Side-chain changes in a minibinder against a Eubacteriales protein

The target is the large polyvalent protein-associated domain-containing protein from Eubacteriales.

Target sequence: MEDEMDSRRLQELYPIMARRLQPYVEEVCTRLEYPGSMMYDEYPDRLSLLRQAKSVWEEARAQENFEEPEPKWEQLQDLIGVLLLQEMLRRRKKNRSGWR

Starting binder sequence: SMEEIILFAKYLLRLAKILIKLIKRAKKTKDKKEKKELTESAIAFADFLRQVAKNIKEAVIDEVKRQAKKAGGEDDDD

The two are predicted to dock like this:
Amino acid sequence: MEDEMDSRRLQELYPIMARRLQPYVEEVCTRLEYPGSMMYDEYPDRLSLLRQAKSVWEEARAQENFEEPEPKWEQLQDLIGVLLLQEMLRRRKKNRSGWR
Amino acid sequence: SMEEIILFAKYLLRLAKILIKLIKRAKKTKDKKEKKELTESAIAFADFLRQVAKNIKEAVIDEVKRQAKKAGGEDDDD
């Protein structure tokens, strides 16, 4: 019962969390916009991607007041992962268009 | 890379399972206010997932173009 209530609250939060997390995703990607960064690597290490996604969550937690119970990193890992991958691909596409 | 695109699609699949749960809850809920809120949340999340799918499509197209350039030579035009 308690597990179902936590899951039900998280289901409601996913659309909201995507919008709330986006600025933190963009900030992490901005810090990766430099020569030699993993963002421009054709072979981003999977663990490095996961570390950056966790960094997004930790920054969001530090600056936001989430309702109780606060979502766990494990419950948001897939959402944050997709947001991060989207932003990285978007920035790579802009840089590959031939303007620097 | 294709590996990144596979990971992207894997995340989309897992998030789509969450959308299914939201819709099932909205269907079962008798409280008018809660039903409306769940329905609005489901619509917003579905729109988010549609945007993710669009981004996956663009990533696949870009990867196919990149691999075709490798097979056809060194021309790096878009």
């Amino acid at each position: 019962m308690e597990d179902e209530m936590d899951s039900r609250r998280l289901q409601e939060l996913y659309p909201i969390m995507a919008r709330r997390l986006q600025p933190y995703v963009e900030e992490v990607c901005t810090r990766l916009e430099y020569p030699g960064s993993m963002m421009y690597d054709e072979y981003p290490d999977r663990l490095s991607l996961l570390r950056q996604a966790k960094s997004v969550w930790e920054e969001a937690r530090a600056q936001e007041n989430f309702e109780e119970p606060e979502p766990k990193w494990e419950q948001l890992q897939d959402l944050i992962g997709v947001l991060l991958l989207q932003e990285m691909l978007r920035r790579r596409k802009k840089n590959r268009s031939g303007w620097r | 890379s294709m590996e990144e695109i596979i990971l992207f699609a894997k995340y989309l699949l897992r998030l789509a399972k969450i959308l299914i749960k939201l819709i099932k809850r909205a269907k079962k809920t008798k409280d008018k206010k809660e039903k409306k809120e769940l329905t609005e949340s489901a619509i917003a999340f579905a729109d988010f997932l549609r945007q993710v799918a669009k981004n996956i499509k663009e990533a696949v197209i870009d990867e196919v173009k990149r691999q075709a350039k490798k097979a056809g030579g060194e021309d790096d035009d878009d």

All structures and binding effects described here are computed predictions, not laboratory measurements.

Step 1 applies R25Y and N55H to the starting binder, which serves as the template, the best design so far. Binder R25 hydrogen-bonds to target Q11 and the R8 backbone and forms a salt bridge with E12, while binder N55 hydrogen-bonds to target Q86. Predicted binding is weaker, and the changes are dropped. The variant cannot be placed reliably on the target, so loss of these polar links is only a plausible cause.

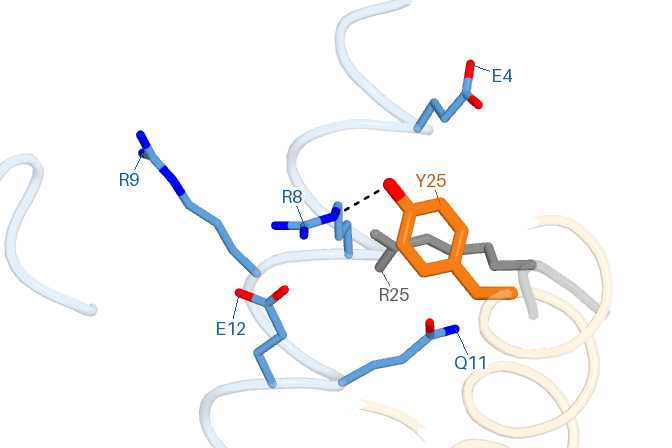
R25Y near target R8, Q11 and E12, with the old side chain gray, the new one orange and target residues blue. In every panel, a dashed line is a polar contact in that particular model; some don't hold up in repeat predictions, and the text doesn't count them.

Step 2 combines E4D and I18S. Binder E4 rests on target P44 and pairs with R92, and binder I18 lies against target Q11 and Y14. The calculation disfavors the pair, leaving the template as it is. No trustworthy arrangement of the complex emerges, though both replacements are shorter and may reach their partners less well.

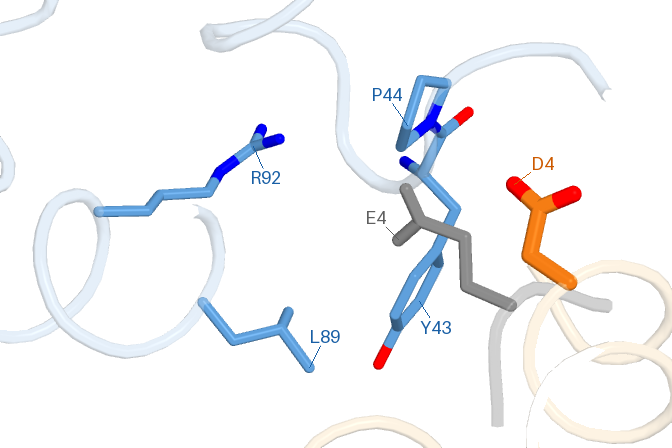
E4D beside target P44, L89 and R92.

Step 3 makes Y11M and S41I. Binder Y11 covers target D78, G81, V82 and L85, whereas binder S41 only grazes target E12 and P15. The modelled interface improves greatly, and both changes enter the template. M11 stays on target D78, G81 and V82, I41 settles against target E12 and P15, and binder L7 reaches target R46. Flexible methionine may fit the helix surface better, and isoleucine probably fills space that serine leaves open, but their contributions cannot be separated.

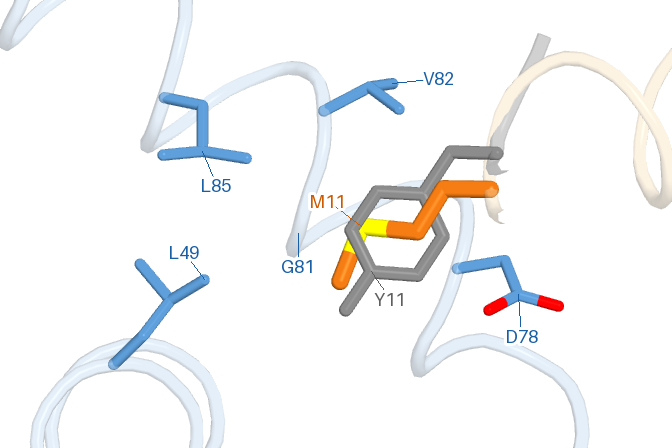
Y11M against target D78, G81, V82 and L85.

Step 4 introduces F8L and E37R. Binder F8 spans target V82, L85, Q86 and L89, while binder E37 has no lasting partner. The pair is predicted to strengthen binding and is carried forward. L8 touches only target V82, and R37 forms a salt bridge with target E12. Binder K21, L22 and N55 lose some packing, and binder E34 now sits near the like-charged target E12. The new charge pair may outweigh these costs, or leucine may simply fit more easily.

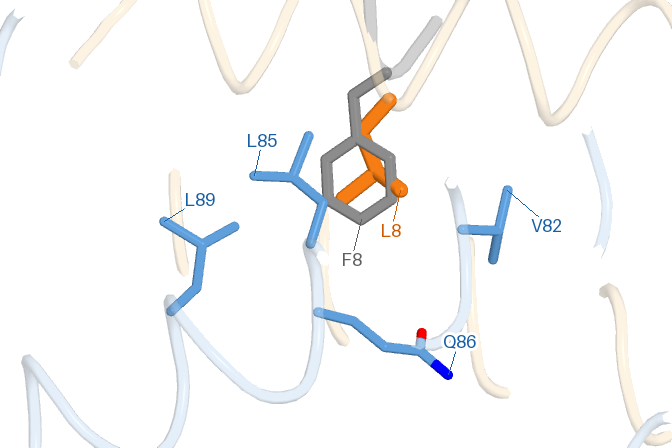
F8L facing target V82, L85, Q86 and L89.

Step 5 tries S1N with L38H. Binder S1 brushes target E42, and binder L38 leans on target E12. This is a much poorer predicted binder, so the template stands. N1 gains a hydrogen bond to the backbone of target E42, but H38 hardly reaches target E12. A bond at a mobile chain end may be poor compensation for the lost leucine packing.

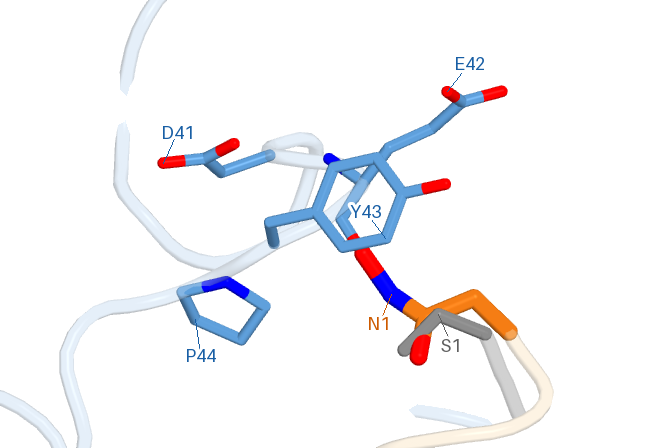
S1N by target D41, E42, Y43 and P44.

In step 6 the changes are R14Y and K21Q. Binder R14 lies against target D78 in a salt bridge, and binder K21 skims target Q11. Predicted binding is far weaker, and neither is kept. Y14 still touches target D78 without pairing with its charge, Q21 hydrogen-bonds to target Q11, and binder L15 loses target D78. The missing salt bridge is the likeliest cost.

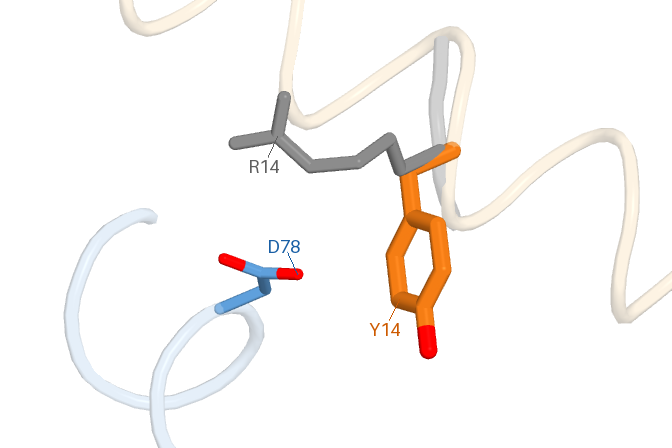
R14Y next to target D78.

Step 7 replaces two aromatic rings through F45L and F48M. Binder F45 sits on target Y14 and P15, and binder F48 on target A18, L79 and L83. The modelled interface deteriorates, and the template keeps both phenylalanines. L45 makes only glancing contact, while M48 retains just target L79. This nonpolar patch seems to need broader coverage than the replacements give.

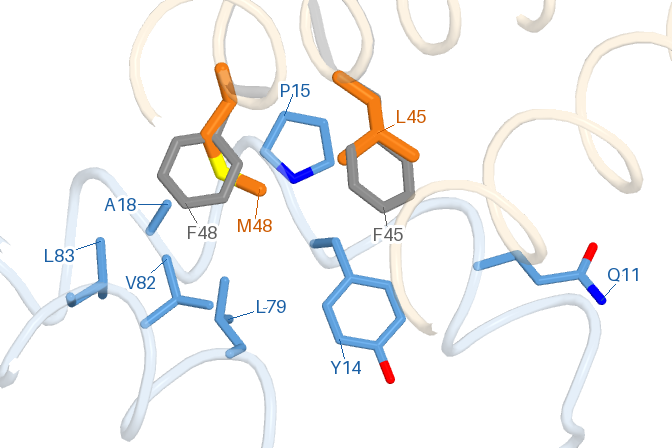
F45L and F48M among target Y14, P15, A18, L79 and L83.

Step 8 makes L15A and I18A. Binder L15 contacts target Y14, D78, L79 and V82, and binder I18 contacts target Q11 and Y14. The changes are predicted to weaken binding and are set aside. A15 holds only target Y14, and A18 scarcely meets target Q11. Binder L8, F45 and F48 pick up contacts, but these apparently cannot replace the hydrophobic bulk removed from the middle of the interface.

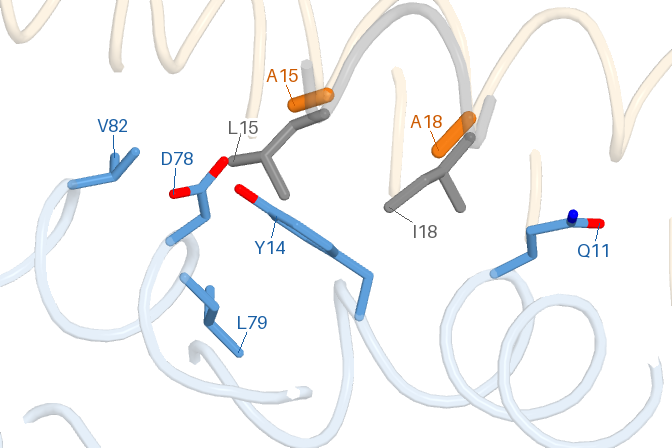
L15A and I18A opposite target Q11, Y14, D78, L79 and V82.

Step 9 pairs S1I with R25T. Binder S1 is marginally in touch with target E42, while binder R25 ties together target R8, Q11 and E12. The variant is strongly disfavored by the calculation and is not adopted. I1 finds target R92, and T25 keeps only the hydrogen bond to target Q11. Threonine probably lacks the length and charge to sustain the rest of the arginine network.

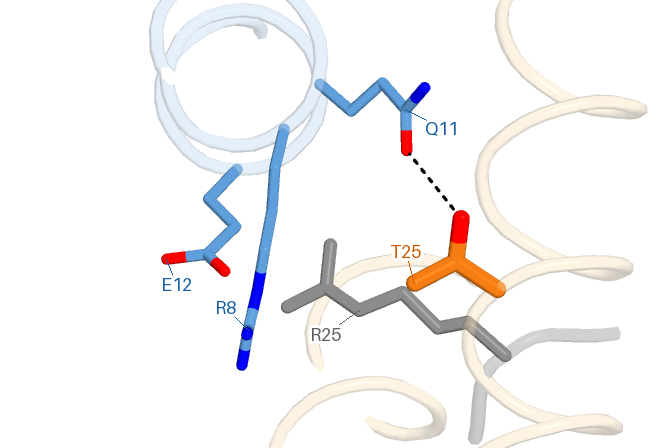
R25T beside target R8, Q11 and E12.

Step 10 tests M11F and I41A. In the template, M11 lies across target D78, G81, V82 and L85, and I41 across target E12 and P15. Predicted binding is weaker, so both residues stay. F11 has the same partners as methionine, but A41 loses target P15, and binder R25 no longer rests on target E12. That suggests bulk matters at position 41, although a cost from the rigid ring at 11 cannot be excluded.

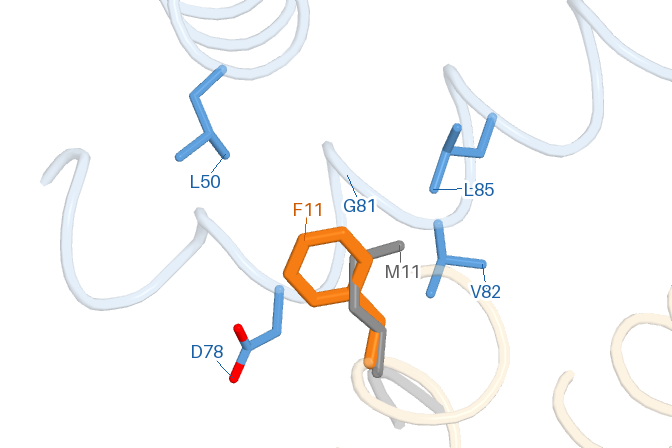
M11F over target D78, G81, V82 and L85.

Step 11 brings in E4W and L8K. Binder E4 touches target P44 and L85 and forms a salt bridge with R92, and binder L8 touches target V82. The modelled interface deteriorates sharply, and the template is unchanged. W4 spreads over target M38, P44, L49 and L85, while K8 shifts to target L85 and Q86. The added packing presumably cannot offset losing the salt bridge and placing a charge beside a largely nonpolar surface.

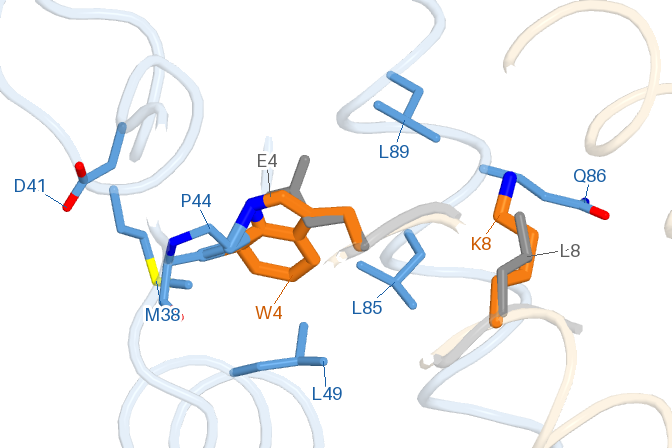
E4W and L8K with target M38, P44, L49, L85 and Q86.

Step 12 consists of L7H and R66K. Binder L7 rests on target L85, and binder R66 lies against the like-charged target R96. Predicted binding is essentially unchanged, and the template is retained. H7 turns to target R46, and K66 forms a salt bridge with target E42. Either these positions are tolerant, or a gain at one cancels a loss at the other.

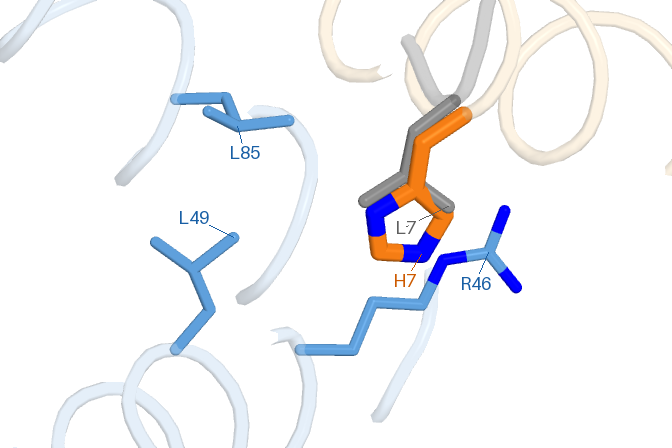
L7H near target R46, L49 and L85.

Step 13 makes E4Y and A44W. Binder E4 engages target P44, L85 and R92, and the small binder A44 sits against target P15. The result is a far poorer predicted binder and is discarded. Y4 gains target L89 and a hydrogen bond to the L85 backbone but gives up the salt bridge. W44 covers target Y14, P15 and A18, while binder L15, I18 and F45 lose target L79, Q11 and P15, respectively. Tryptophan may be wedging the central contacts apart.

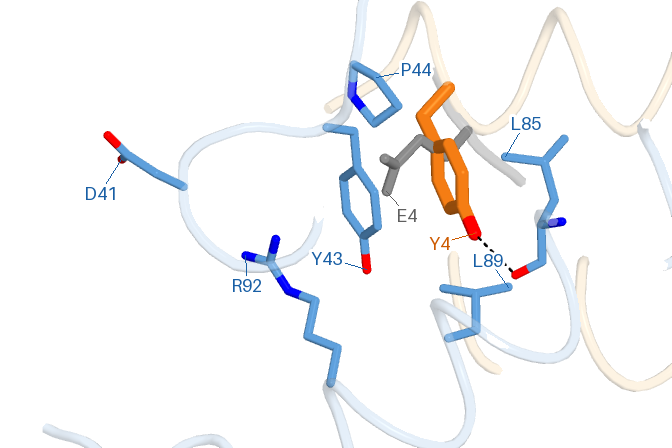
E4Y among target P44, L85, L89 and R92.

Step 14 introduces L22F and N55Y. Binder L22 makes faint contact with target Q11 and E12, and binder N55 hydrogen-bonds to target Q86. Together they are predicted to weaken binding greatly, and neither carries forward. Both rings lie against those same partners, but the hydrogen bond to target Q86 disappears, as does the one from binder R25 to target Q11. These glutamines appear better served by polar partners than by extra bulk.

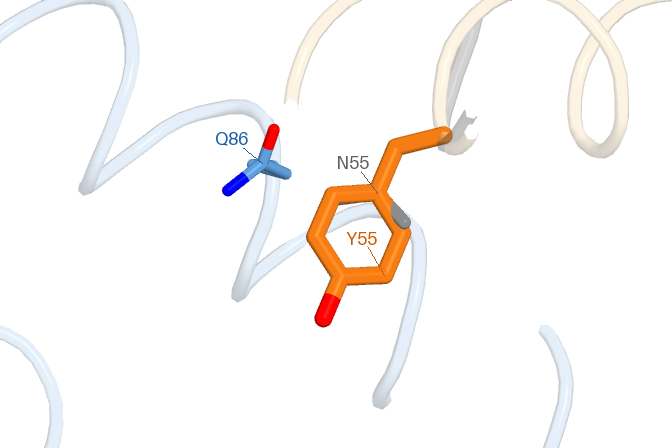
N55Y next to target Q86.

Step 15 tries F48R and A59W. Binder F48 covers target A18, L79 and L83, and binder A59 just reaches target L89. The calculation disfavors this variant, so the template holds. W59 makes fuller contact with target L89, but R48 lies on target P15 and A18, away from L79 and L83. A charged side chain is probably a poor match for those leucines.

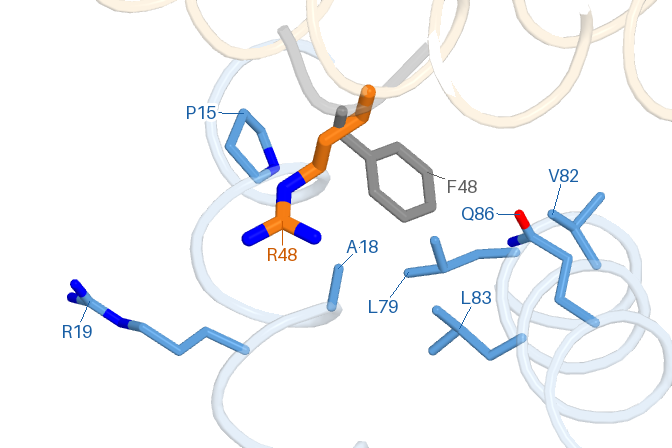
F48R facing target P15, A18, L79 and L83.

Step 16 combines R25Y with F45I. Binder R25 bonds with target R8, Q11 and E12, and binder F45 rests on target Y14 and P15. Predicted binding is much weaker, and both changes are dropped. I45 preserves the partners of phenylalanine, whereas Y25 merely leans on target R8. The lost hydrogen bonds and salt bridge are the likelier cause, consistent with the other variants that replace R25.

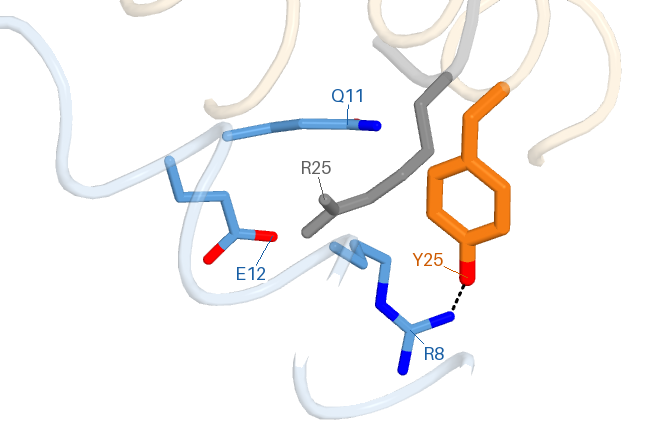
R25Y against target R8, Q11 and E12.

In step 17 the changes are I41W and E58I. Binder I41 contacts target E12 and P15, and binder E58 has no stable contact in the template. The modelled interface deteriorates severely, and the variant is set aside. I58 meets target K93, and W41 keeps only target E12. Binder R25 loses its salt bridge to target E12 and its bond to the R8 backbone, which suggests that the large ring crowds this network.

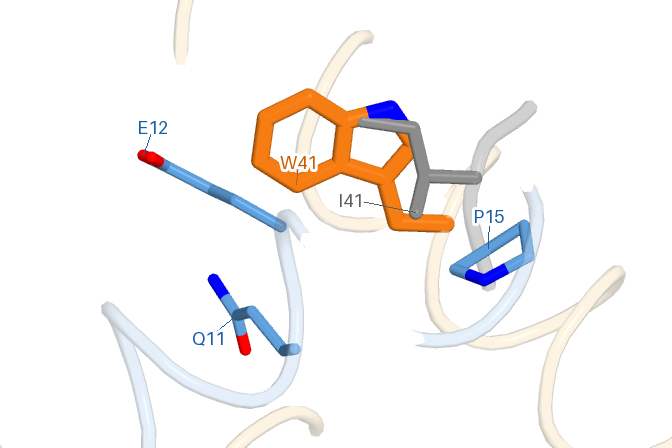
I41W beside target Q11, E12 and P15.

Step 18 applies E4D and K21P. Binder E4 touches target P44 and L85 and pairs with R92, and binder K21 grazes target Q11. This is a poorer predicted binder, leaving the template in place. D4 keeps those interactions and P21 rests on target Q11, so the contacts do not explain the result. Proline, which lacks a backbone NH, may strain the binder's first helix.

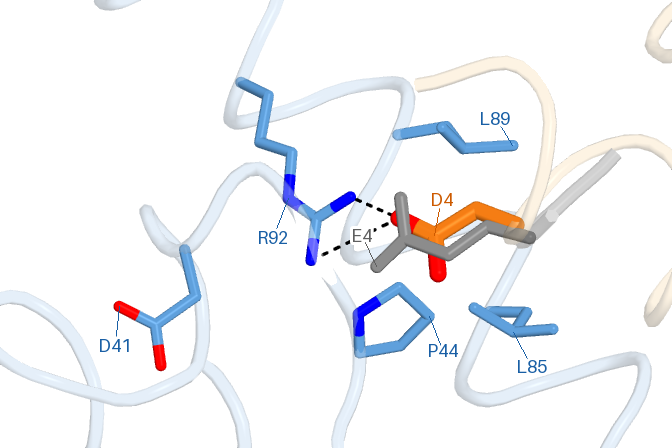
E4D with target P44, L85 and R92.

Step 19 makes M11V and A44E. Binder M11 spans target D78, G81, V82 and L85, and binder A44 touches target P15. The pair is disfavored by the calculation and is not kept. E44 adds a salt bridge to target R19, but V11 loses target G81 and L85. Binder R14 and L15 also lose packing on target D78, and L15 on target L79. Short, branched valine probably covers this helix less well than methionine.

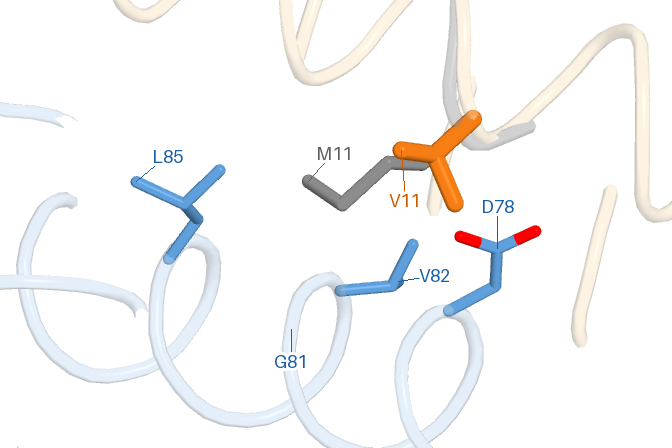
M11V opposite target D78, G81, V82 and L85.

The best design overall is the template from step 4, which carries F8L, Y11M, E37R and S41I and is a far better predicted binder than the start.

Final binder sequence: SMEEIILLAKMLLRLAKILIKLIKRAKKTKDKKEKKRLTEIAIAFADFLRQVAKNIKEAVIDEVKRQAKKAGGEDDDD

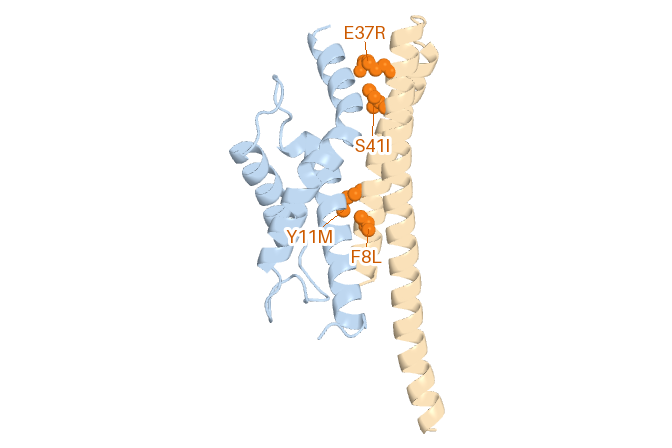
The final complex, with the target pale blue, the binder pale orange and side chains that differ from the start as orange spheres.

Against this target, the predictions favor a hydrophobic center with specific polar partners around it, although changes always come in pairs and each position's role is inferred. On the binder, L8, M11, L15, F48 and V52 cover the target helix from D78 to L85, with a long, flexible side chain preferred at 11. Binder I18, I41, A44 and F45 cover target Q11 to P15. The favored pattern has medium aliphatic residues at 15, 18 and 41, a small one at 44, and phenylalanines at 45 and 48.

Around that center, the predictions favor binder arginines at 25 and 37 for target E12 and at 14 for target D78, glutamate at 4 for target R92, and asparagine at 55 for target Q86. They argue against shrinking or charging the central hydrophobic residues, placing tryptophan at binder 41 or 44, putting proline within a helix, and trading a salt bridge or hydrogen bond for aromatic bulk.